# Designing a Minibinder Against a Janthinobacterium Cache Domain Protein

An arginine, long and positively charged, marks one part of the binding site on our target, a Single Cache domain-containing protein from Janthinobacterium. The site also includes a greasy helix and several loops and strands. We start with a helical minibinder of 92 residues.

Target sequence: MRAVTWALALWLALLGGAAHGAGRGSAAEAQAMVGKAVLYLQQHGRQKALEEFNRPQGQFRDRDLYLAVFDLQGNGLAHLNPRLVGKATGDIRDADGKAIFQAQRALALEKGRGWVDYKWPNPQSGKVEQKSTWLEKSGDLIIMCGIYQ

Starting binder: SLPKIILKAITSFYLVVIVNPDISDDKVEKKAKEVLKAARKYKKEGGSEKSRKKLIKLLSELIKIFKKIVDDDDKIEQELLELLEIVKKALE

Here is the predicted structure of the unmutated complex.
Amino acid sequence: MRAVTWALALWLALLGGAAHGAGRGSAAEAQAMVGKAVLYLQQHGRQKALEEFNRPQGQFRDRDLYLAVFDLQGNGLAHLNPRLVGKATGDIRDADGKAIFQAQRALALEKGRGWVDYKWPNPQSGKVEQKSTWLEKSGDLIIMCGIYQ
Amino acid sequence: SLPKIILKAITSFYLVVIVNPDISDDKVEKKAKEVLKAARKYKKEGGSEKSRKKLIKLLSELIKIFKKIVDDDDKIEQELLELLEIVKKALE
């Protein structure tokens, strides 16, 4: 029991040490991705924009950069995993118990844009890593792109 | 504390499964959510025997389901399966 407990604790402690290759997105690139997405939404309307945001291999997917989009109620409208689209995913907590969407919504309503930090899976490593996510509020949508630290 | 560590591990597994489209599966996602709810109860009750036994049962079912879809050559999927097995051993 104690040896297994230590192994589990060590496994969890190593989650943030995922290997990072040359293909990592930068903070500036994440901010540019969100700005591009806001402009695209304004130019093409909600339905066409959400279809493009969700398009695999589309213009809003670049290395480990991808969009997430929520409405103010916490319904996920764009996700890396298409199975999450249309689901109420705003109640998800990170591995440390942080209420991620509540922090994102509060920032969006209070300042309209900014960074939120939390722990989240990196699809390239398959591990939960420290993520910093840039968000901008556009109408009733919160448009986000994060980087893995 | 063991219940807190168990909850972190199960939360991490759940997050990886729902975020990664290459691993995502309806049956795995549904069962992982049940396991996560049971892990929260296990922590809330301070590791009660009743909640521990329920968590072990649901975790065993998740392991069986996940084994059916994992690729023997996929390192990420094998590490996730190993995590579930370690969590189960820690509870037993």

All structures here are computed, and so is every verdict on whether binding rises, falls or holds; nothing is measured. Each variant is built on, and compared with, the best design so far, called the current lead. Mutations always refer to the binder.

## The arginine and the Ala95 loop

Problem: Ser24, in a binder loop, hydrogen-bonds to the target's Asn81 and Arg83. Would S24L outcompete the starting design?

Solution: No, it is predicted to lose. Leucine rests against Arg83 but has no hydroxyl, and the added nonpolar contact probably cannot repay the lost hydrogen bonds.

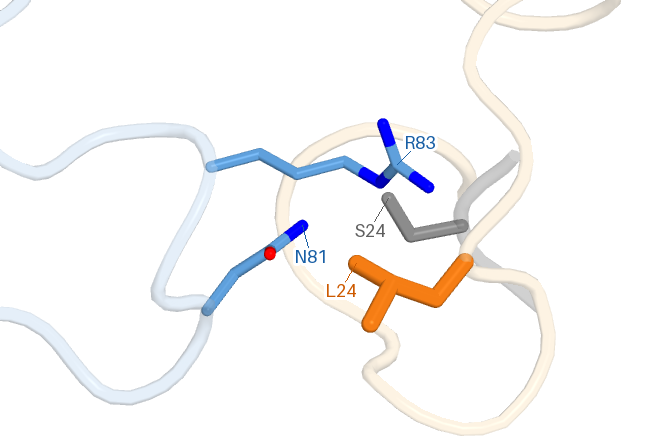
The S24L mutation beside target Asn81 and Arg83, with the old side chain gray, the new one orange and target residues blue. Here and below, any dashes link polar atoms that lie close in one sampled model; a bond that most other predictions lack is treated as absent in the text.

Problem: Thr11, in the binder's first helix, lies against target Ala95, while Arg40, in its second, has no lasting target contact. Should we prioritize T11K with R40E?

Solution: Yes, predicted binding rises, and this becomes the current lead. Lys11 only grazes target Arg93, Asp94 and Ala95, and Glu40 stays clear. A positive charge may suit this aspartate-bearing loop, but we cannot credit either mutation alone.

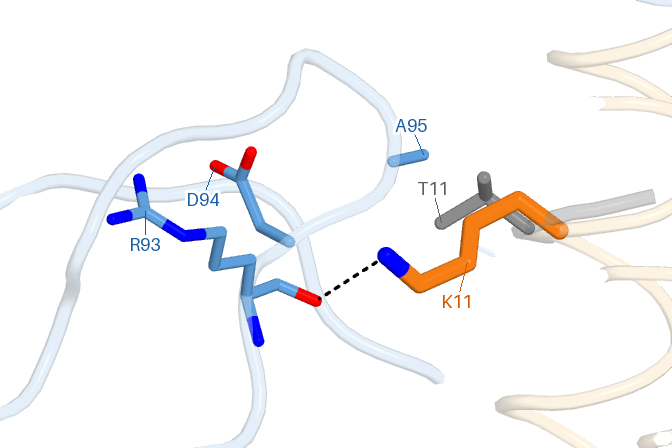
T11K beside target Arg93, Asp94 and Ala95.

## The greasy helix and neighboring surfaces

Problem: In the binder's fourth helix, Leu83 leans on target Trp11, and Lys89 brushes target Met1 and Val4. Can L83A with K89Q be regarded as beneficial?

Solution: No, the pair is predicted to be inconsequential, and the lead stands. Neither new residue keeps a steady contact, suggesting that the old ones contribute little.

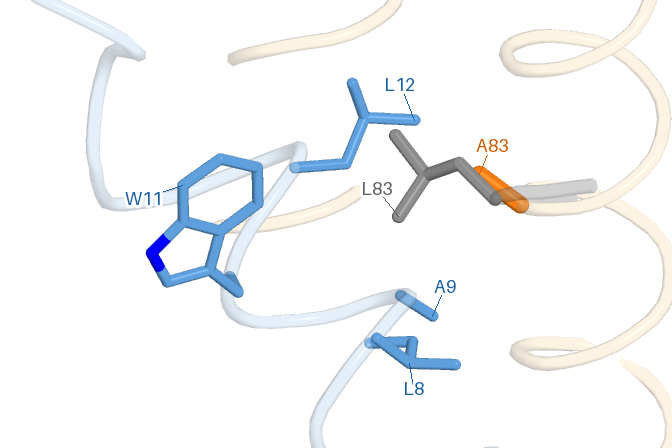
L83A near target Leu8, Ala9, Trp11 and Leu12.

Problem: Binder Lys8 touches target Leu12 and forms a salt bridge with Asp96, though it sits near the like-charged Lys119. Binder Ile76, in the fourth helix, meets target Ser125 and Gly126. Would K8W with I76S outcompete the current lead?

Solution: No, plausibly it would lose. Trp8 contacts Ala95 and hydrogen-bonds to Asp96, while Ser76 scarcely reaches Ser125. The lost charge pair, the lost packing or both could be responsible.

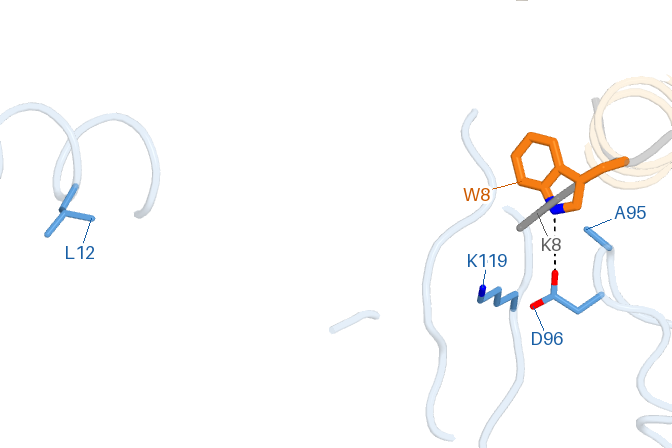
K8W among target Leu12, Ala95, Asp96 and Lys119.

Problem: Binder Ser12, in the first helix, skims target Leu15, Ala95 and Val128. Should we prioritize S12E?

Solution: There is no particular reason to, as predicted binding is about unchanged, and we keep serine. Glutamate reaches Ala95 and Val128, but placing a charge by nonpolar groups may offset the extra contact.

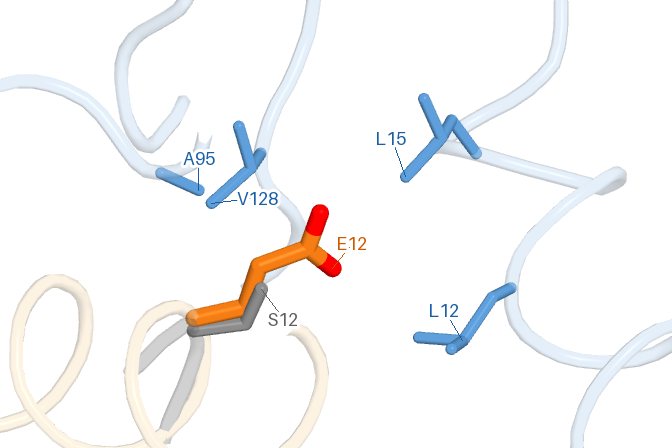
S12E near target Leu12, Leu15, Ala95 and Val128.

## The turn around Pro123

Problem: Asn20, in the loop after the binder's first helix, makes only glancing contact with target Asn81 and Pro123. Is N20L beneficial?

Solution: Yes, it is predicted to be, and it joins the current lead. Leucine settles against target Pro121, Asn122, Pro123 and Gly126. Proline rings offer nonpolar surface, which leucine probably covers better than a polar amide can.

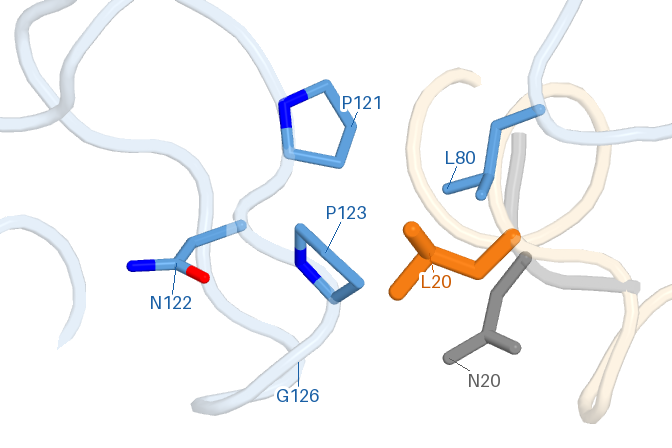
N20L beside target Leu80, Pro121, Asn122, Pro123 and Gly126.

Problem: Binder Leu20 now covers that turn of the target. Would L20W outcompete the current lead?

Solution: No, it is predicted to lose by a wide margin. The variant yields no reliable bound structure, so its contacts are unknown. The rigid indole ring may simply be too large.

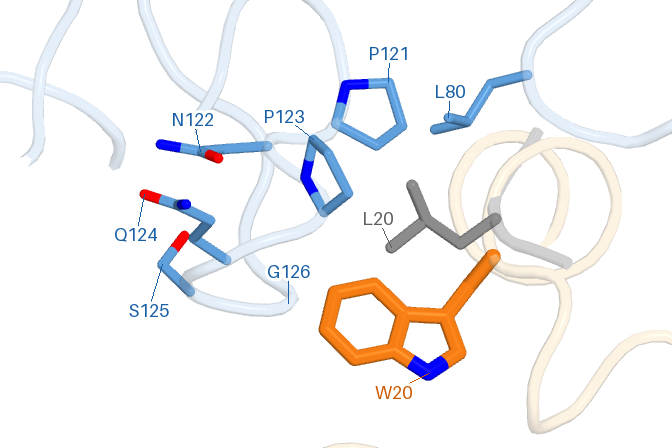
L20W near target Leu80 and the stretch from Pro121 to Gly126.

## Along the binder's first helix

Problem: Binder Ala9 touches target Leu12, and binder Lys11 now rests on target Ala95. Should we prioritize A9L with K11R?

Solution: Not especially; computed binding stays about level, and the lead is unchanged. Leu9 spreads over target Leu8, Leu12 and Leu15, and Arg11 reaches Ala95 and Gly97. Binder Leu20 and Val87 give up contacts with target Asn122 and Leu8, respectively, which may cancel the gains.

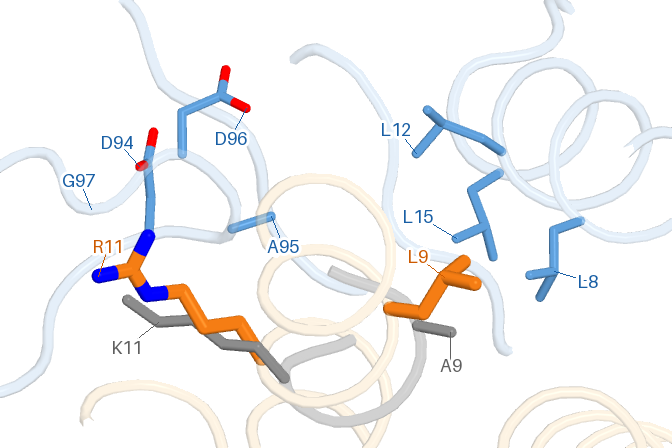
A9L and K11R near target Leu8, Leu12, Leu15 and Asp94 through Gly97.

Problem: Binder Ser12 still just brushes target Ala95 and Val128. Can S12W be regarded as beneficial?

Solution: No, it is predicted to be detrimental. Tryptophan contacts target Leu15, Lys127 and Val128, but binder Leu20 slips off target Asn122. A position that accepts glutamate may not take so broad a ring without disturbing the fit.

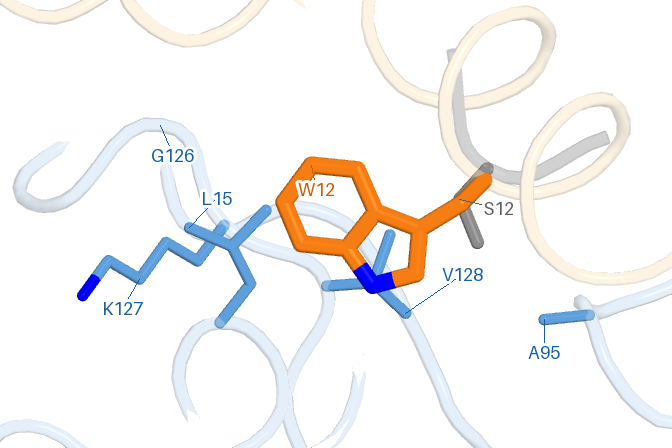
S12W among target Leu15, Ala95, Gly126, Lys127 and Val128.

## The ends and edges of the interface

Problem: Binder Ile5, in the first helix, meets target Leu8, while binder Ile86, in the fourth, meets Leu8 and Trp11. Would I5E with I86L outcompete the current lead?

Solution: Plausibly not; they look evenly matched in prediction, so the lead stays. Glu5 shifts to target Leu12, Leu86 touches target Ala7 and Trp11, and binder Val87 leaves Leu8. This surface seems to accept several arrangements.

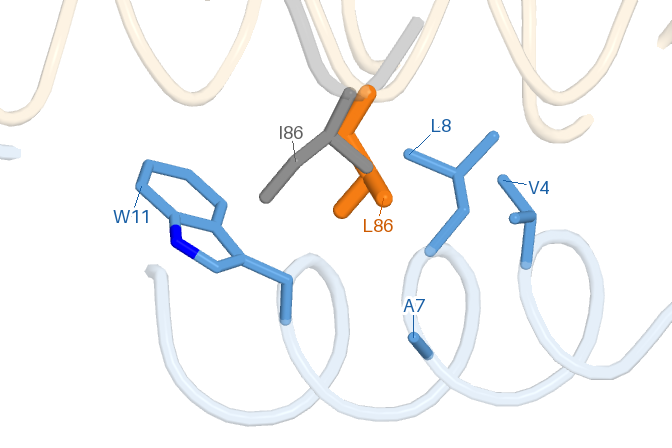
I86L beside target Val4, Ala7, Leu8 and Trp11.

Problem: Asp25, in a binder loop, grazes target Arg83, and binder Ile76 lies against target Ser125 and Gly126. Should we prioritize D25L with I76L?

Solution: No, deprioritize it; predicted binding falls sharply. With no trustworthy bound structure, contacts cannot explain why. Removing a negative charge near the arginine could matter, as could altering the branching at position 76.

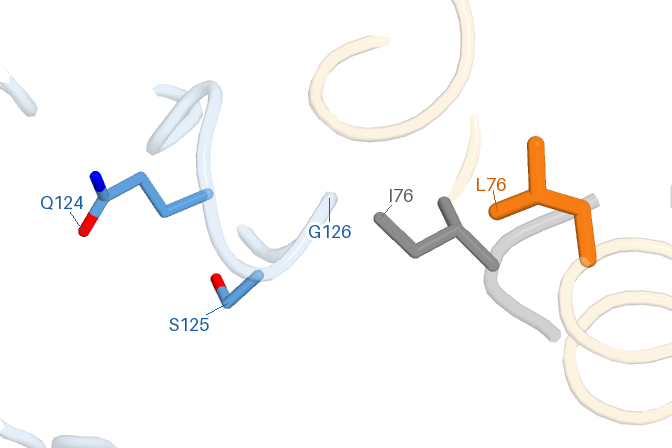
I76L, with the variant laid onto the earlier design's pose, near target Gln124, Ser125 and Gly126.

Problem: In the binder's first helix, Leu7 has no steady partner on the target, and Ser12 skims target Ala95 and Val128. Is L7K with S12E beneficial?

Solution: Yes, the prediction improves, and both enter the current lead. Glu12 lies against Ala95 and Val128, while Lys7 just reaches Ala95. Since S12E alone made no clear difference on an earlier lead, the lysine or the combination may matter, though these contacts do not settle it.

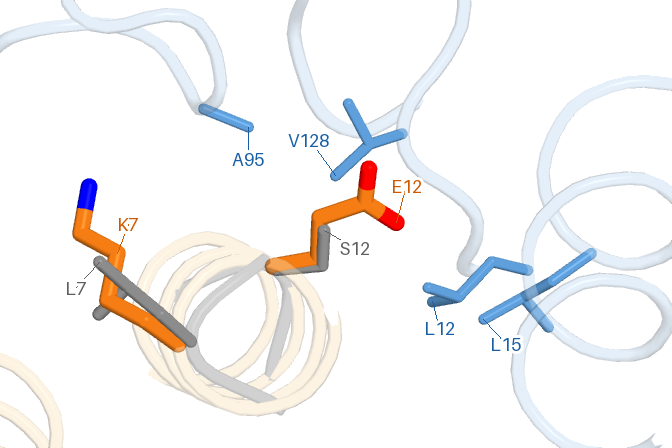
L7K and S12E near target Leu12, Leu15, Ala95 and Val128.

## The turn and the arginine in the updated design

Problem: Binder Leu20 contacts target Pro121, Asn122, Pro123 and Gly126. Would L20Q outcompete the current lead?

Solution: No, it is expected to lose. Glutamine keeps only Pro123. Together with asparagine and tryptophan, this suggests that the position needs both nonpolar character and moderate size.

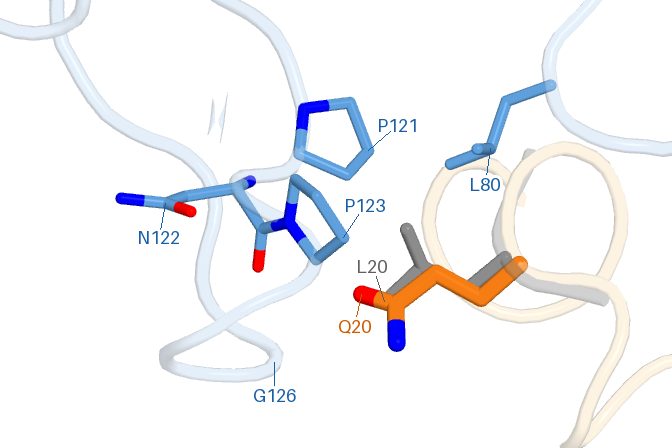
L20Q beside target Leu80, Pro121, Asn122, Pro123 and Gly126.

Problem: Pro3, at the start of the binder's first helix, makes no regular target contact, while Glu29, in its second, forms a salt bridge with target Arg83. Should we prioritize P3L with E29I?

Solution: No, predicted binding drops steeply. Neither new residue engages the target. Binder Ser24 now bonds to the backbone of Arg83 instead of its side chain, and binder Leu20 loses target Pro121 and Gly126. The missing salt bridge is a plausible cause, but P3L may contribute.

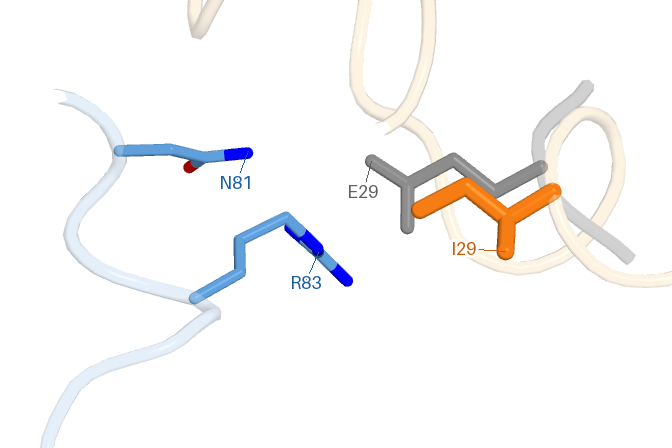
E29I near target Asn81 and Arg83.

## Facing Val128 and the greasy helix

Problem: Binder Glu12 rests on target Ala95 and Val128, and binder Leu83 now only brushes target Leu8 and Trp11. Can E12S with L83V be regarded as beneficial?

Solution: No, the computed effect is negligible, and the lead stands. Ser12 draws back, binder Lys11 loses Ala95, and Val83 meets Trp11. Glutamate appears dispensable here, unless the valine compensates.

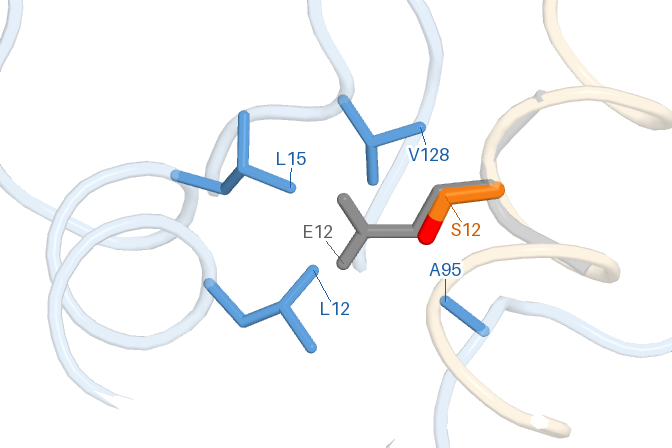
E12S near target Leu12, Leu15, Ala95 and Val128.

Problem: At the binder's amino terminus, Leu2 touches target Thr5 and Ile5 touches target Leu8. Would L2H with I5V outcompete the current lead?

Solution: Plausibly not; the predictions are about even, and neither mutation is kept. Both contacts disappear, suggesting that this end of the binder carries little of the interface.

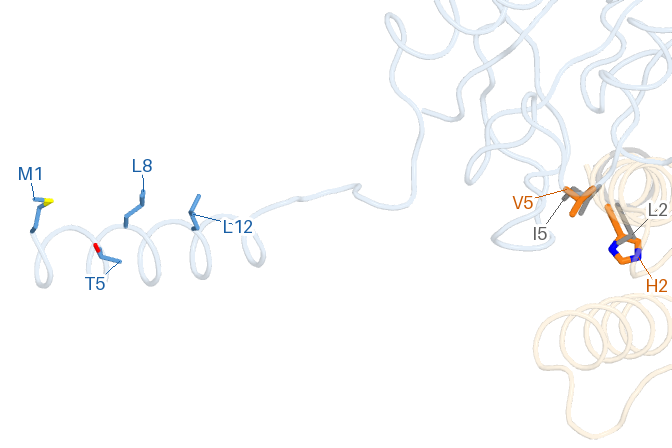
L2H and I5V near target Met1, Thr5, Leu8 and Leu12.

## What this target wants

The best design carries L7K, T11K, S12E, N20L and R40E. It is predicted to bind far better than the starting design, and its modelled interface is a confident one.

Final binder: SLPKIIKKAIKEFYLVVIVLPDISDDKVEKKAKEVLKAAEKYKKEGGSEKSRKKLIKLLSELIKIFKKIVDDDDKIEQELLELLEIVKKALE

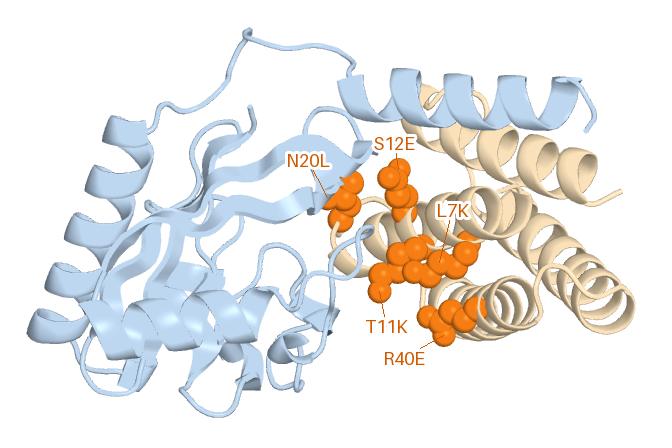
The final complex, with the target pale blue, the binder pale orange and side chains that differ from the start shown as orange spheres.

The predictions favor a medium-sized nonpolar side chain at binder position 20, with leucine covering the target's turn from Pro121 to Gly126. Binder Leu15, Val16 and Val19 also contact target Pro121, although their importance is untested.

Around target Asn81 and Arg83, the predictions favor polar partners: a hydrogen-bonding serine at binder position 24 and, less certainly, the salt bridges from binder Asp26, never varied, and Glu29. Along the target loop from Arg93 to Asp96, the best design places lysines at binder positions 7, 8 and 11, though none is tested alone. Binder Ile76 is worth keeping, with the caveat that both unfavorable replacements come with a second mutation.

Contacts with the target's greasy helix look more forgiving, as changes at binder positions 2, 5, 9, 83, 86 and 89 leave predicted binding about level in the combinations tried. The predictions argue against tryptophan at binder positions 12 and 20, polar amides at 20, and greasy replacements for the polar residues facing the target's arginine.